The target is a NifB/NifX family molybdenum-iron cluster-binding protein from Erysipelotrichaceae.

Target sequence: MRVAVPFENGRIFQHFGKTAAFLIADIEDHEAKHEQLRSTNGSGHGALSALLSEWGVDTVICGGIGQGAVNALSERGIKVVRGVDMDARMALSAFAKGALQDDPDASCHHHEHEGAHDCGSHSCTK

Starting antibody Fv, numbered sequentially along each chain: VH: QVQLQQSGSEMARPGASVKLPCKASGDIFTLYNIHWVKQRHGHGPEWIGNIDLGVNYINYAEKFKNKVTLTVDRSSRTVYMHLSRLTSEDSAVYYCTRAVNDEGMDYWGQGTSLTVSS VL: DILMTQTPLSLPVSLGDQASISCRSSQNLSRKGMEDLLEWYLQRPGQSPKLLIYKASNRASGVPDRFSGSGSGTDFTLKISRVEAEDLGIYYCFQSSFLHPTFGGGTKLEIK

Predicted starting complex, target first:
Amino acid sequence: MRVAVPFENGRIFQHFGKTAAFLIADIEDHEAKHEQLRSTNGSGHGALSALLSEWGVDTVICGGIGQGAVNALSERGIKVVRGVDMDARMALSAFAKGALQDDPDASCHHHEHEGAHDCGSHSCTK
Amino acid sequence: QVQLQQSGSEMARPGASVKLPCKASGDIFTLYNIHWVKQRHGHGPEWIGNIDLGVNYINYAEKFKNKVTLTVDRSSRTVYMHLSRLTSEDSAVYYCTRAVNDEGMDYWGQGTSLTVSS
Amino acid sequence: DILMTQTPLSLPVSLGDQASISCRSSQNLSRKGMEDLLEWYLQRPGQSPKLLIYKASNRASGVPDRFSGSGSGTDFTLKISRVEAEDLGIYYCFQSSFLHPTFGGGTKLEIK
Repeated sequence: MRVAVPFENGRIFQHFGKTAAFLIADIEDHEAKHEQLRSTNGSGHGALSALLSEWGVDTVICGGIGQGAVNALSERGIKVVRGVDMDARMALSAFAKGALQDDPDASCHHHEHEGAHDCGSHSCTK
Repeated sequence: QVQLQQSGSEMARPGASVKLPCKASGDIFTLYNIHWVKQRHGHGPEWIGNIDLGVNYINYAEKFKNKVTLTVDRSSRTVYMHLSRLTSEDSAVYYCTRAVNDEGMDYWGQGTSLTVSS
Repeated sequence: DILMTQTPLSLPVSLGDQASISCRSSQNLSRKGMEDLLEWYLQRPGQSPKLLIYKASNRASGVPDRFSGSGSGTDFTLKISRVEAEDLGIYYCFQSSFLHPTFGGGTKLEIK
């Protein structure tokens, strides 16, 4: 399994669509291995899902992410773990051990809570 | 044109500390991944660490993490390598280099020759 | 850390010869869909290293086409089709595929 994390300043970068680099690791035997930092080379917001698919990424761990990006990732078979705001390498370790929980409400951050037609009837807890 | 300006020679005594500058000019500095490389006379190069300015991340080789600290002054476009508790084994040429977009260290400073002697 | 082993340690040549230098990594640098961040550098006497090849096979700007890189995974090769006097020096491979990059030990290209 290959996991990617938007990366800046050692932490999960909170604006998925503006990600300049991803920290990428392979999950083997409940450990994050073969960590790599890869540049998006200035790829635009809509191109990130294609780039991650090309890299063979199976899962993205992120903070805030727009519903359009979630849909684009899902169409490419890439799973999303949302609402994570922590050290990026610690997040990879936590995910490898099965200790990381998805927060579907975090997909609303780009739209603000009051504009929630795309987010359905749920509330954004963050 | 891209240039990395380093001091030519530095002298220090054992036990002292030194601060080696690497001043960048040319392209957009905020995209640089600045690496530091040690080369002792008659030996191959060793990677010390890097500061990736685009993602604000500093990484050190295990061998150097208790010897070296990297800092940046973005306003002067200067990266500094701080070496502490100097010994004669720290006598070497220290290069700073630049990479962008995972495309290798395409620009190298001329190197700073550090001599540590009693 | 990933160990990068170069062979031969010294490669005596005549000008105009083809030269071939090998670099082997202790771990596979390849991952499906991701490039091997394997680089080659030349250090001429008294100079800083100069980038020749990046991503295993891409020539850096201004590098003559007599230089070519190949390989993937654990085994990489630098070839010089016709050695010129300016090509003499020590060649280093370098991997940056992982967070802690490492240099190879070097190969000295020298006149017989």

All structures and binding outcomes described here are computed predictions, not measurements.

Round 1 makes two changes in CDR-L1, light G33P and L37V. Light Gly33 grazes the target's helical Glu54 and Trp55, while light Leu37 rests against target Arg38. The modelled interface deteriorates, and the starting design remains the parent. No reliable pose emerges. Proline may restrict the loop, or valine may be too short, but the two effects cannot be separated.

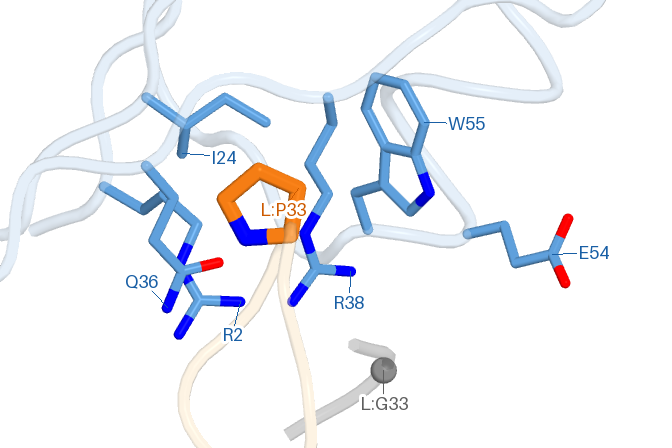
Light G33P, overlaid on the parent's pose near target Arg2, Arg38, Glu54 and Trp55, with the old side chain gray, the new one orange and target residues blue. Here and below, any dashes link polar atoms that lie close in one sampled model; the text goes by what most predictions agree on, which may be fewer bonds.

Round 2 tries heavy V55M in CDR-H2. The valine lies against target Phe7 and Glu8 and shares a backbone hydrogen bond with target Asn9. The variant is far inferior by the score and is dropped. Its placement is uncertain; perhaps a long, flexible side chain fits poorly where a compact, branched one sits.

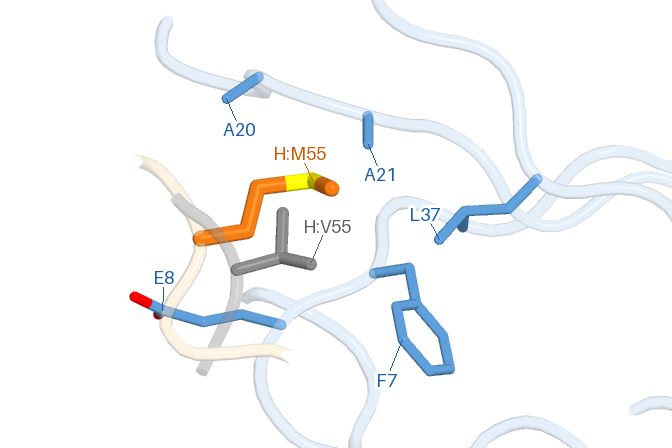
Heavy V55M among target Phe7, Glu8, Ala20, Ala21 and Leu37.

In round 3, light E35Q neutralizes a CDR-L1 glutamate whose backbone hydrogen-bonds to target Arg38. The score is essentially unchanged, so the parent stays. Glutamine keeps that bond, suggesting that the negative charge contributes little despite the nearby arginine.

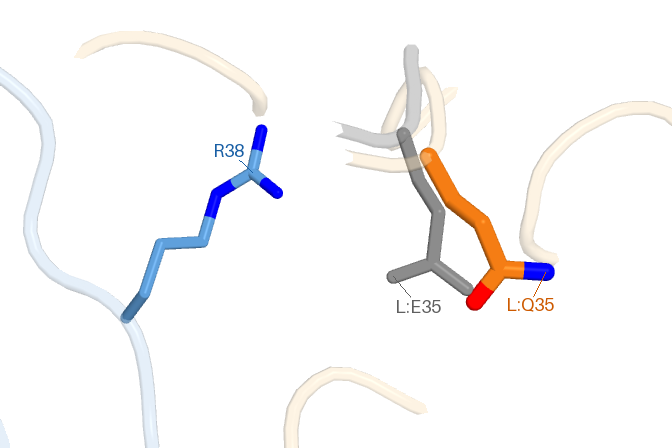
Light E35Q beside target Arg38.

Round 4 brings light R31L, also in CDR-L1. The arginine forms a salt bridge with target Asp26 and a hydrogen bond with target His34, but also presses against the like-charged target Arg2. The modelled interface improves, and this variant becomes the parent. Leucine gives up those contacts and settles against target Gln36. Relief from charge repulsion plausibly outweighs the lost polar bonds: a salt bridge must be judged together with its neighbours.

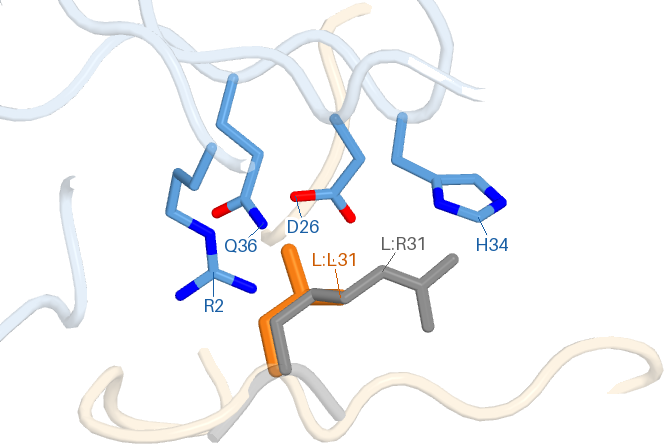
Light R31L with target Arg2, Asp26, His34 and Gln36.

Round 5 pairs heavy Y57F with light L37E. Heavy Tyr57, in CDR-H2, touches target Phe7, and light Leu37 touches target Arg38. The modelled interface deteriorates sharply, and neither change is kept. With no dependable pose, the cause could be the missing hydroxyl, the cost of burying a carboxylate, or both.

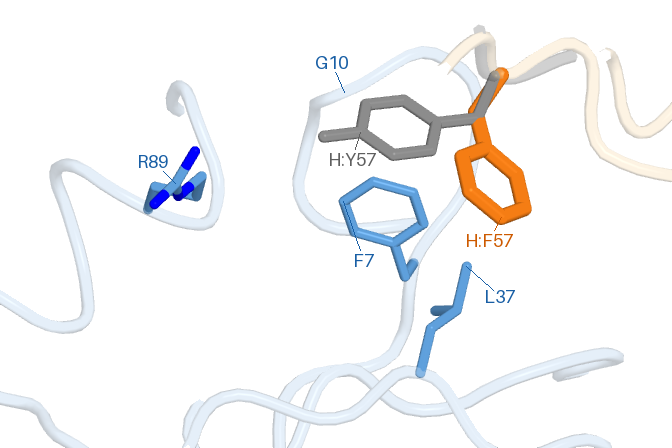
Heavy Y57F, overlaid on the parent's pose near target Phe7, Gly10, Leu37 and Arg89.

Round 6 lengthens a CDR-H3 acid through heavy D102E. The aspartate hydrogen-bonds to the backbone of target Ser39. The result is level with the parent, which is retained. Glutamate preserves the bond and adds packing against target Arg38 and Ser39, while heavy Asn101 loses touch with target Asn41. Gain and loss may cancel.

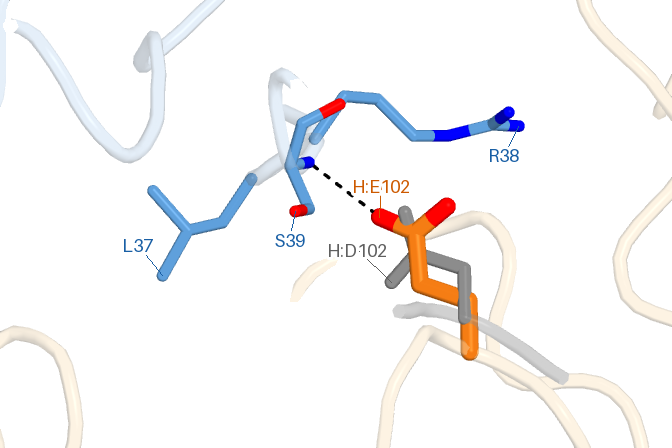
Heavy D102E alongside target Leu37, Arg38 and Ser39.

Round 7 combines heavy N56I in CDR-H2 with light S97Y in CDR-L3. Heavy Asn56 leans on target Asn9 and hydrogen-bonds to it; light Ser97 only brushes target Gln36 and Arg38. The pair is inferior by the score and is set aside. The model cannot place it with confidence. Isoleucine lacks a polar group for that bond and tyrosine may crowd the strand, but neither explanation is tested alone.

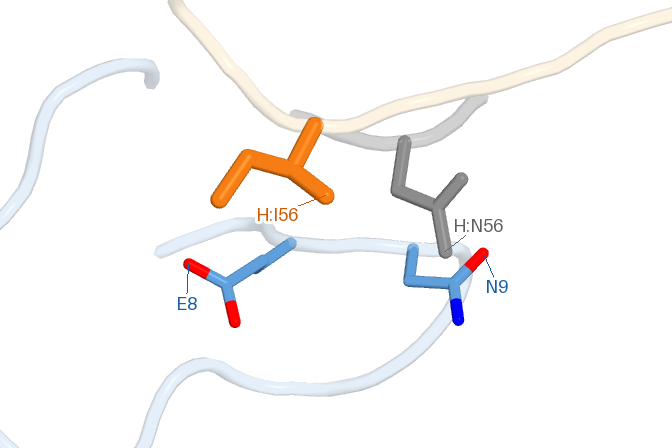
Heavy N56I next to target Glu8 and Asn9.

In round 8, heavy D52W replaces a CDR-H2 aspartate that has no consistent contact with the target. This design is superior by the score and takes over as the parent. The tryptophan lies across target Ala21, Leu37 and Ser39, and heavy Asn101 gains a hydrogen bond to Ser39. A broad aromatic ring probably covers a largely nonpolar patch of strand that the short, charged aspartate could not use.

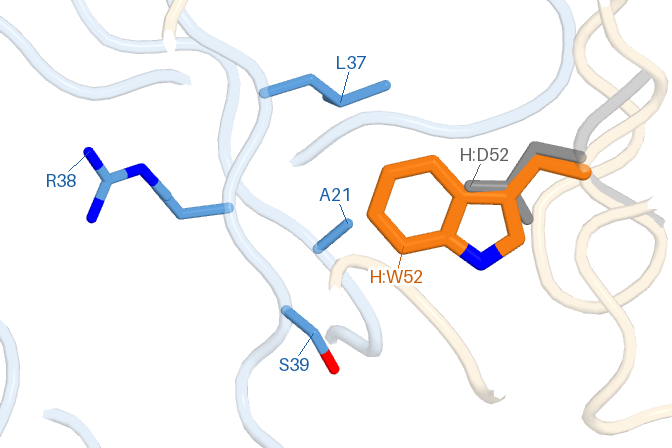
Heavy D52W with target Ala21, Leu37, Arg38 and Ser39.

Round 9 joins heavy V55I to light E35D. Heavy Val55 now contacts target Glu8 and Ala20 and keeps its backbone bond to Asn9; light Glu35 has its backbone bond to target Arg38. The modelled interface holds steady, and the parent stands. Both backbone bonds survive, and isoleucine reaches target Phe7, Glu8, Ala21 and Leu37. However, heavy Asn56 and Asn101 lose their hydrogen bonds to target Asn9 and Ser39, respectively, possibly offsetting the wider packing.

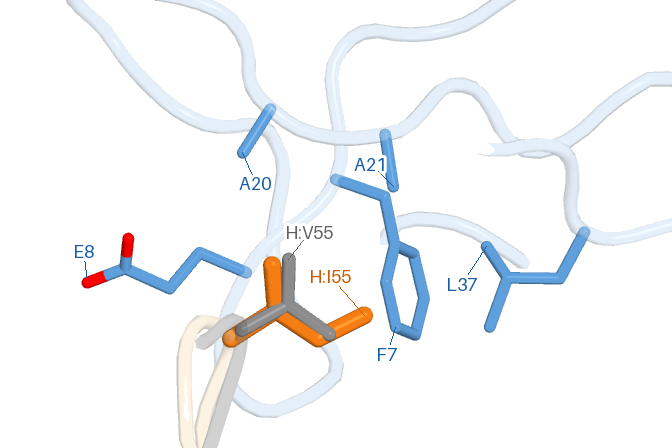
Heavy V55I among target Phe7, Glu8, Ala20, Ala21 and Leu37.

Round 10 tests heavy N101L in CDR-H3, where asparagine both touches and hydrogen-bonds to target Ser39. The modelled interface deteriorates, so asparagine stays. Leucine contacts target Ser39 and Asn41 without bonding to either, and heavy Val55 slips off target Ala20. A hydrocarbon side chain seems a poor match for these polar neighbours.

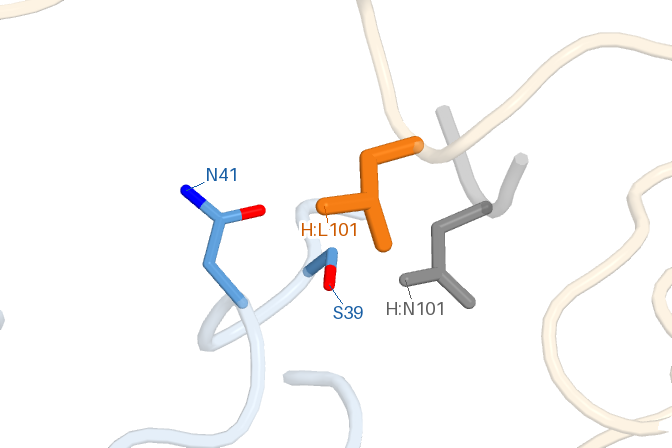
Heavy N101L near target Ser39 and Asn41.

Round 11 introduces two acids, heavy Y32D and N101D. Tyr32, in CDR-H1, makes no lasting target contact, while Asn101 bonds to target Ser39. By the score this variant is inferior, and it is discarded. Heavy Asp32 also stays clear of the target. Heavy Asp101 keeps the bond and touches target Asn41, but heavy Asp102 loses its bond to the target's Ser39 backbone. Adjacent negative charges may disturb the loop, although losing the tyrosine could matter too.

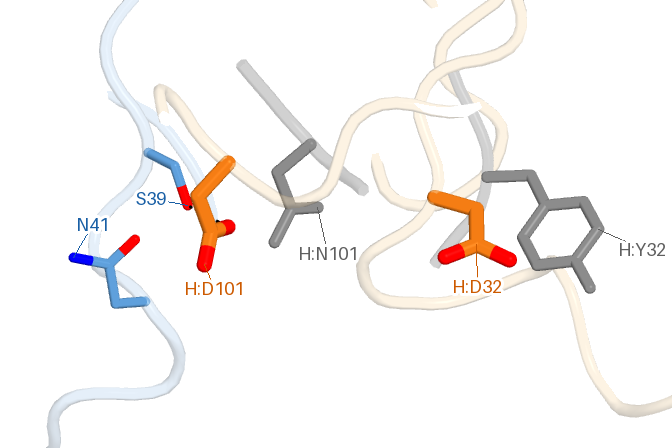
Heavy N101D and Y32D, with target Ser39 and Asn41.

Round 12 shortens the same Ser39-bonding asparagine with heavy N101S. Again the modelled interface deteriorates, and the parent is kept. Serine hydrogen-bonds to target Asn41 but leaves Ser39. Polarity alone appears insufficient; the three replacements together suggest that this site favors the reach and neutral amide of asparagine.

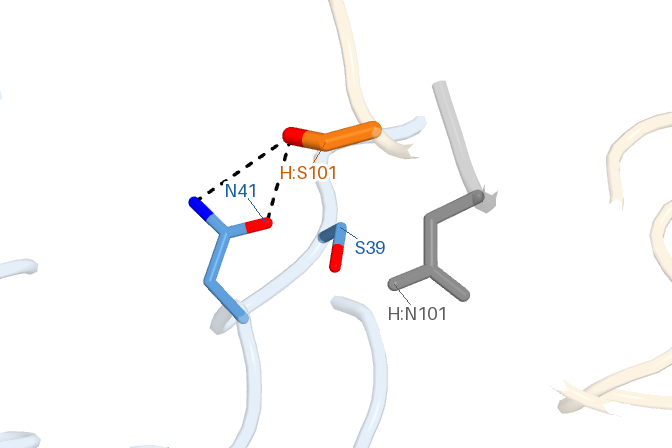
Heavy N101S near target Ser39 and Asn41.

Round 13 enlarges two CDR-L1 residues through light M34W and L37W. Light Met34 nestles against target Ile24, Arg38 and Trp55, and light Leu37 meets the same Arg38. The variant is far inferior by the score and goes no further. Light Trp34 adds target Arg2 and Gln36 to its contacts, and light Trp37 still touches Arg38. Contacts also shift across the heavy chain, where Trp52 leaves target Ala21 and Asn101 loses its bond to target Ser39. The two rings may force the whole antibody to reseat, so more contact need not mean a better fit.

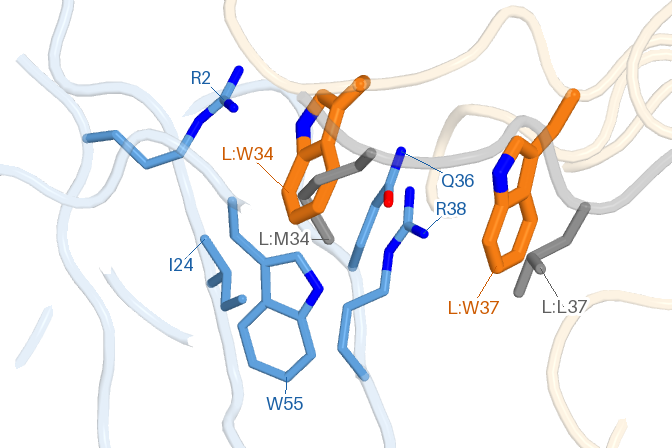
Light M34W and L37W with target Arg2, Ile24, Gln36, Arg38 and Trp55.

Round 14 applies heavy V55A, trimming the valine that touches target Glu8 and Ala20 and bonds through its backbone to Asn9. The modelled interface deteriorates greatly, and valine is retained. Alanine keeps the backbone bond but loses the packing. Heavy Asn56 trades its side-chain bond to target Asn9 for a backbone one, and heavy Asn101 loses its bond to target Ser39. Since methionine also fares badly, this site probably needs both bulk and a compact shape.

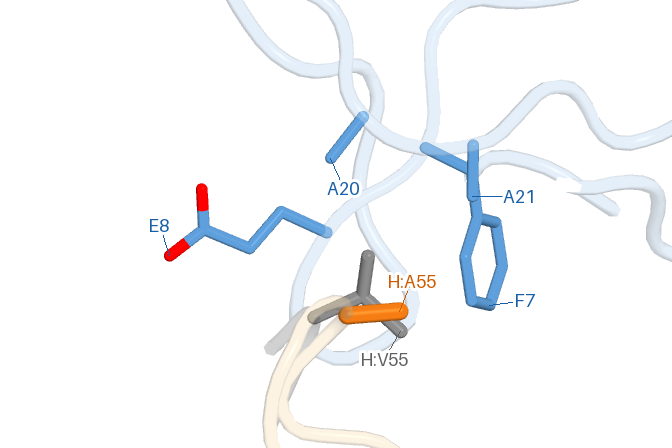
Heavy V55A among target Phe7, Glu8, Ala20 and Ala21.

Round 15 couples light G33T with light F98I. Gly33 skims target Glu54 and Trp55, and Phe98, in CDR-L3, lies on target His34 and Gln36. The outcome is inferior by the score, leaving the parent in place. Threonine hydrogen-bonds to the target backbone at Glu54, Trp55 and Gly56, but isoleucine finds no stable contact. Light Leu31 takes over light Lys32's backbone bond to target Arg2, and heavy Asp102 loses its bond to target Ser39. The lost aromatic packing may outweigh the new bonds, though threonine could itself shift the loop.

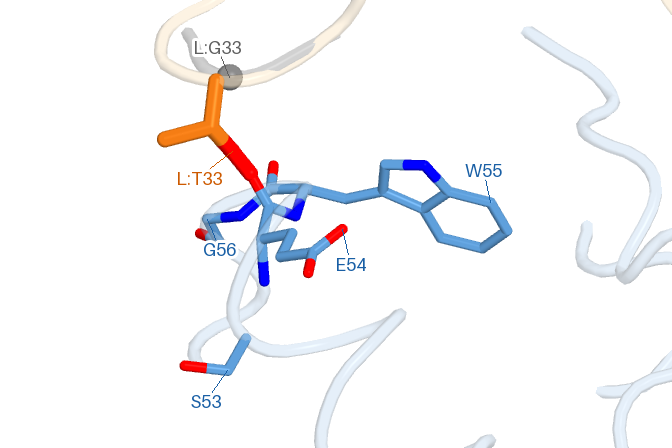
Light G33T beside target Ser53, Glu54, Trp55 and Gly56.

Round 16 makes heavy V55I together with light M34L. The valine contacts target Glu8, Asn9 and Ala20, and the methionine contacts target Ile24, Arg38 and Trp55. The modelled interface improves, and both changes pass into the new parent. Isoleucine again spreads over target Phe7, Glu8, Ala21 and Leu37 and keeps the backbone bond, while heavy Asn56 loses its bond to target Asn9. Leucine keeps methionine's partners, perhaps fitting them with less flexibility to lose. Round 9 hints that leucine matters here, but neither change is tested alone.

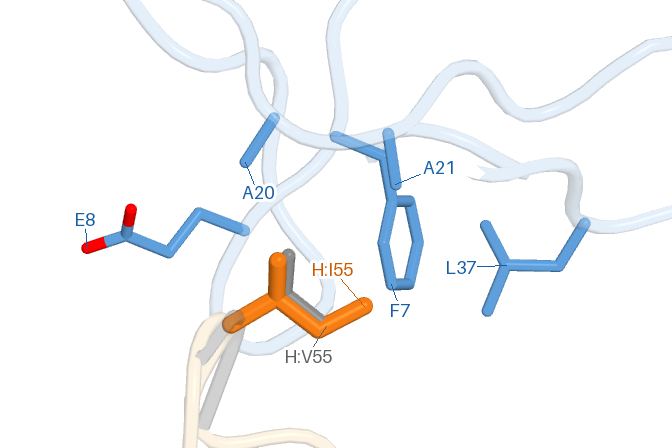
Heavy V55I with target Phe7, Glu8, Ala20, Ala21 and Leu37.

Round 17 tries light E35T at the glutamate whose backbone bonds to target Arg38. The variant is inferior by the score and is not adopted. The bond persists, so the contacts do not explain the decline. Threonine branches close to the backbone, unlike the glutamine and aspartate tolerated earlier, and may suit the loop less well.

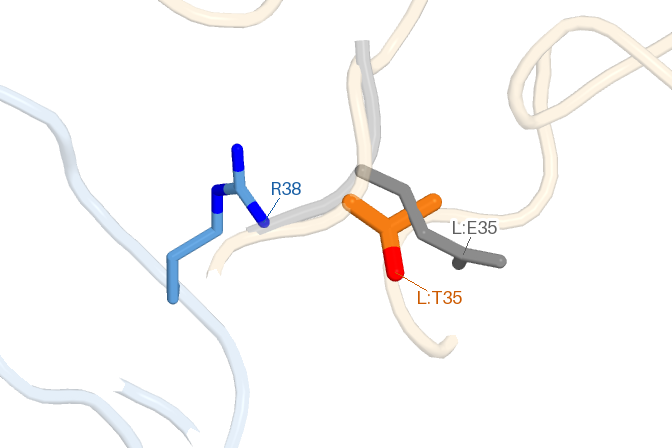
Light E35T beside target Arg38.

The best design comes from round 16 and carries heavy D52W and V55I with light R31L and M34L. It is far superior to the start by the score, and its predicted interface is moderately confident.

Final sequence: VH: QVQLQQSGSEMARPGASVKLPCKASGDIFTLYNIHWVKQRHGHGPEWIGNIWLGINYINYAEKFKNKVTLTVDRSSRTVYMHLSRLTSEDSAVYYCTRAVNDEGMDYWGQGTSLTVSS VL: DILMTQTPLSLPVSLGDQASISCRSSQNLSLKGLEDLLEWYLQRPGQSPKLLIYKASNRASGVPDRFSGSGSGTDFTLKISRVEAEDLGIYYCFQSSFLHPTFGGGTKLEIK

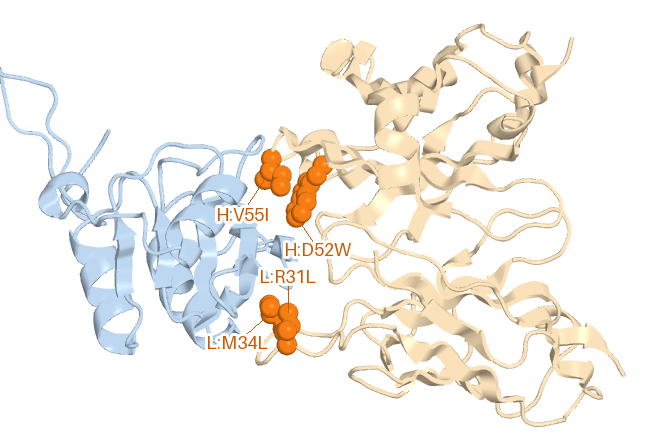
The whole final complex, with the target pale blue, the binder pale orange and side chains that differ from the start as orange spheres.

For this target, the predictions favor nonpolar cover on two patches. Around target Phe7, Ala21 and Leu37, they favor tryptophan at heavy 52 and a branched isoleucine or valine at heavy 55, with heavy Tyr57 alongside. Against target Ile24, Arg38 and Trp55, they favor medium-sized hydrophobic residues, with leucine at light 34 and 37. Light 31 does better as leucine than as a positive charge near target Arg2, and joins light Phe98 on target His34 and Gln36.

Polar contacts complete the predicted interface. Heavy 101 prefers asparagine facing target Ser39 and Asn41, and heavy 102 accepts either acid for bonding to the Ser39 backbone. The backbones of heavy 55, light 32 and light 35 bond to target Asn9, Arg2 and Arg38, respectively.

The predictions argue against alanine or methionine at heavy 55, leucine or serine at heavy 101, threonine at light 35, and paired tryptophans at light 34 and 37. Replacing heavy Asn56 or Tyr57, or light Gly33, Leu37 or Phe98, also looks risky, though that evidence comes only from paired changes.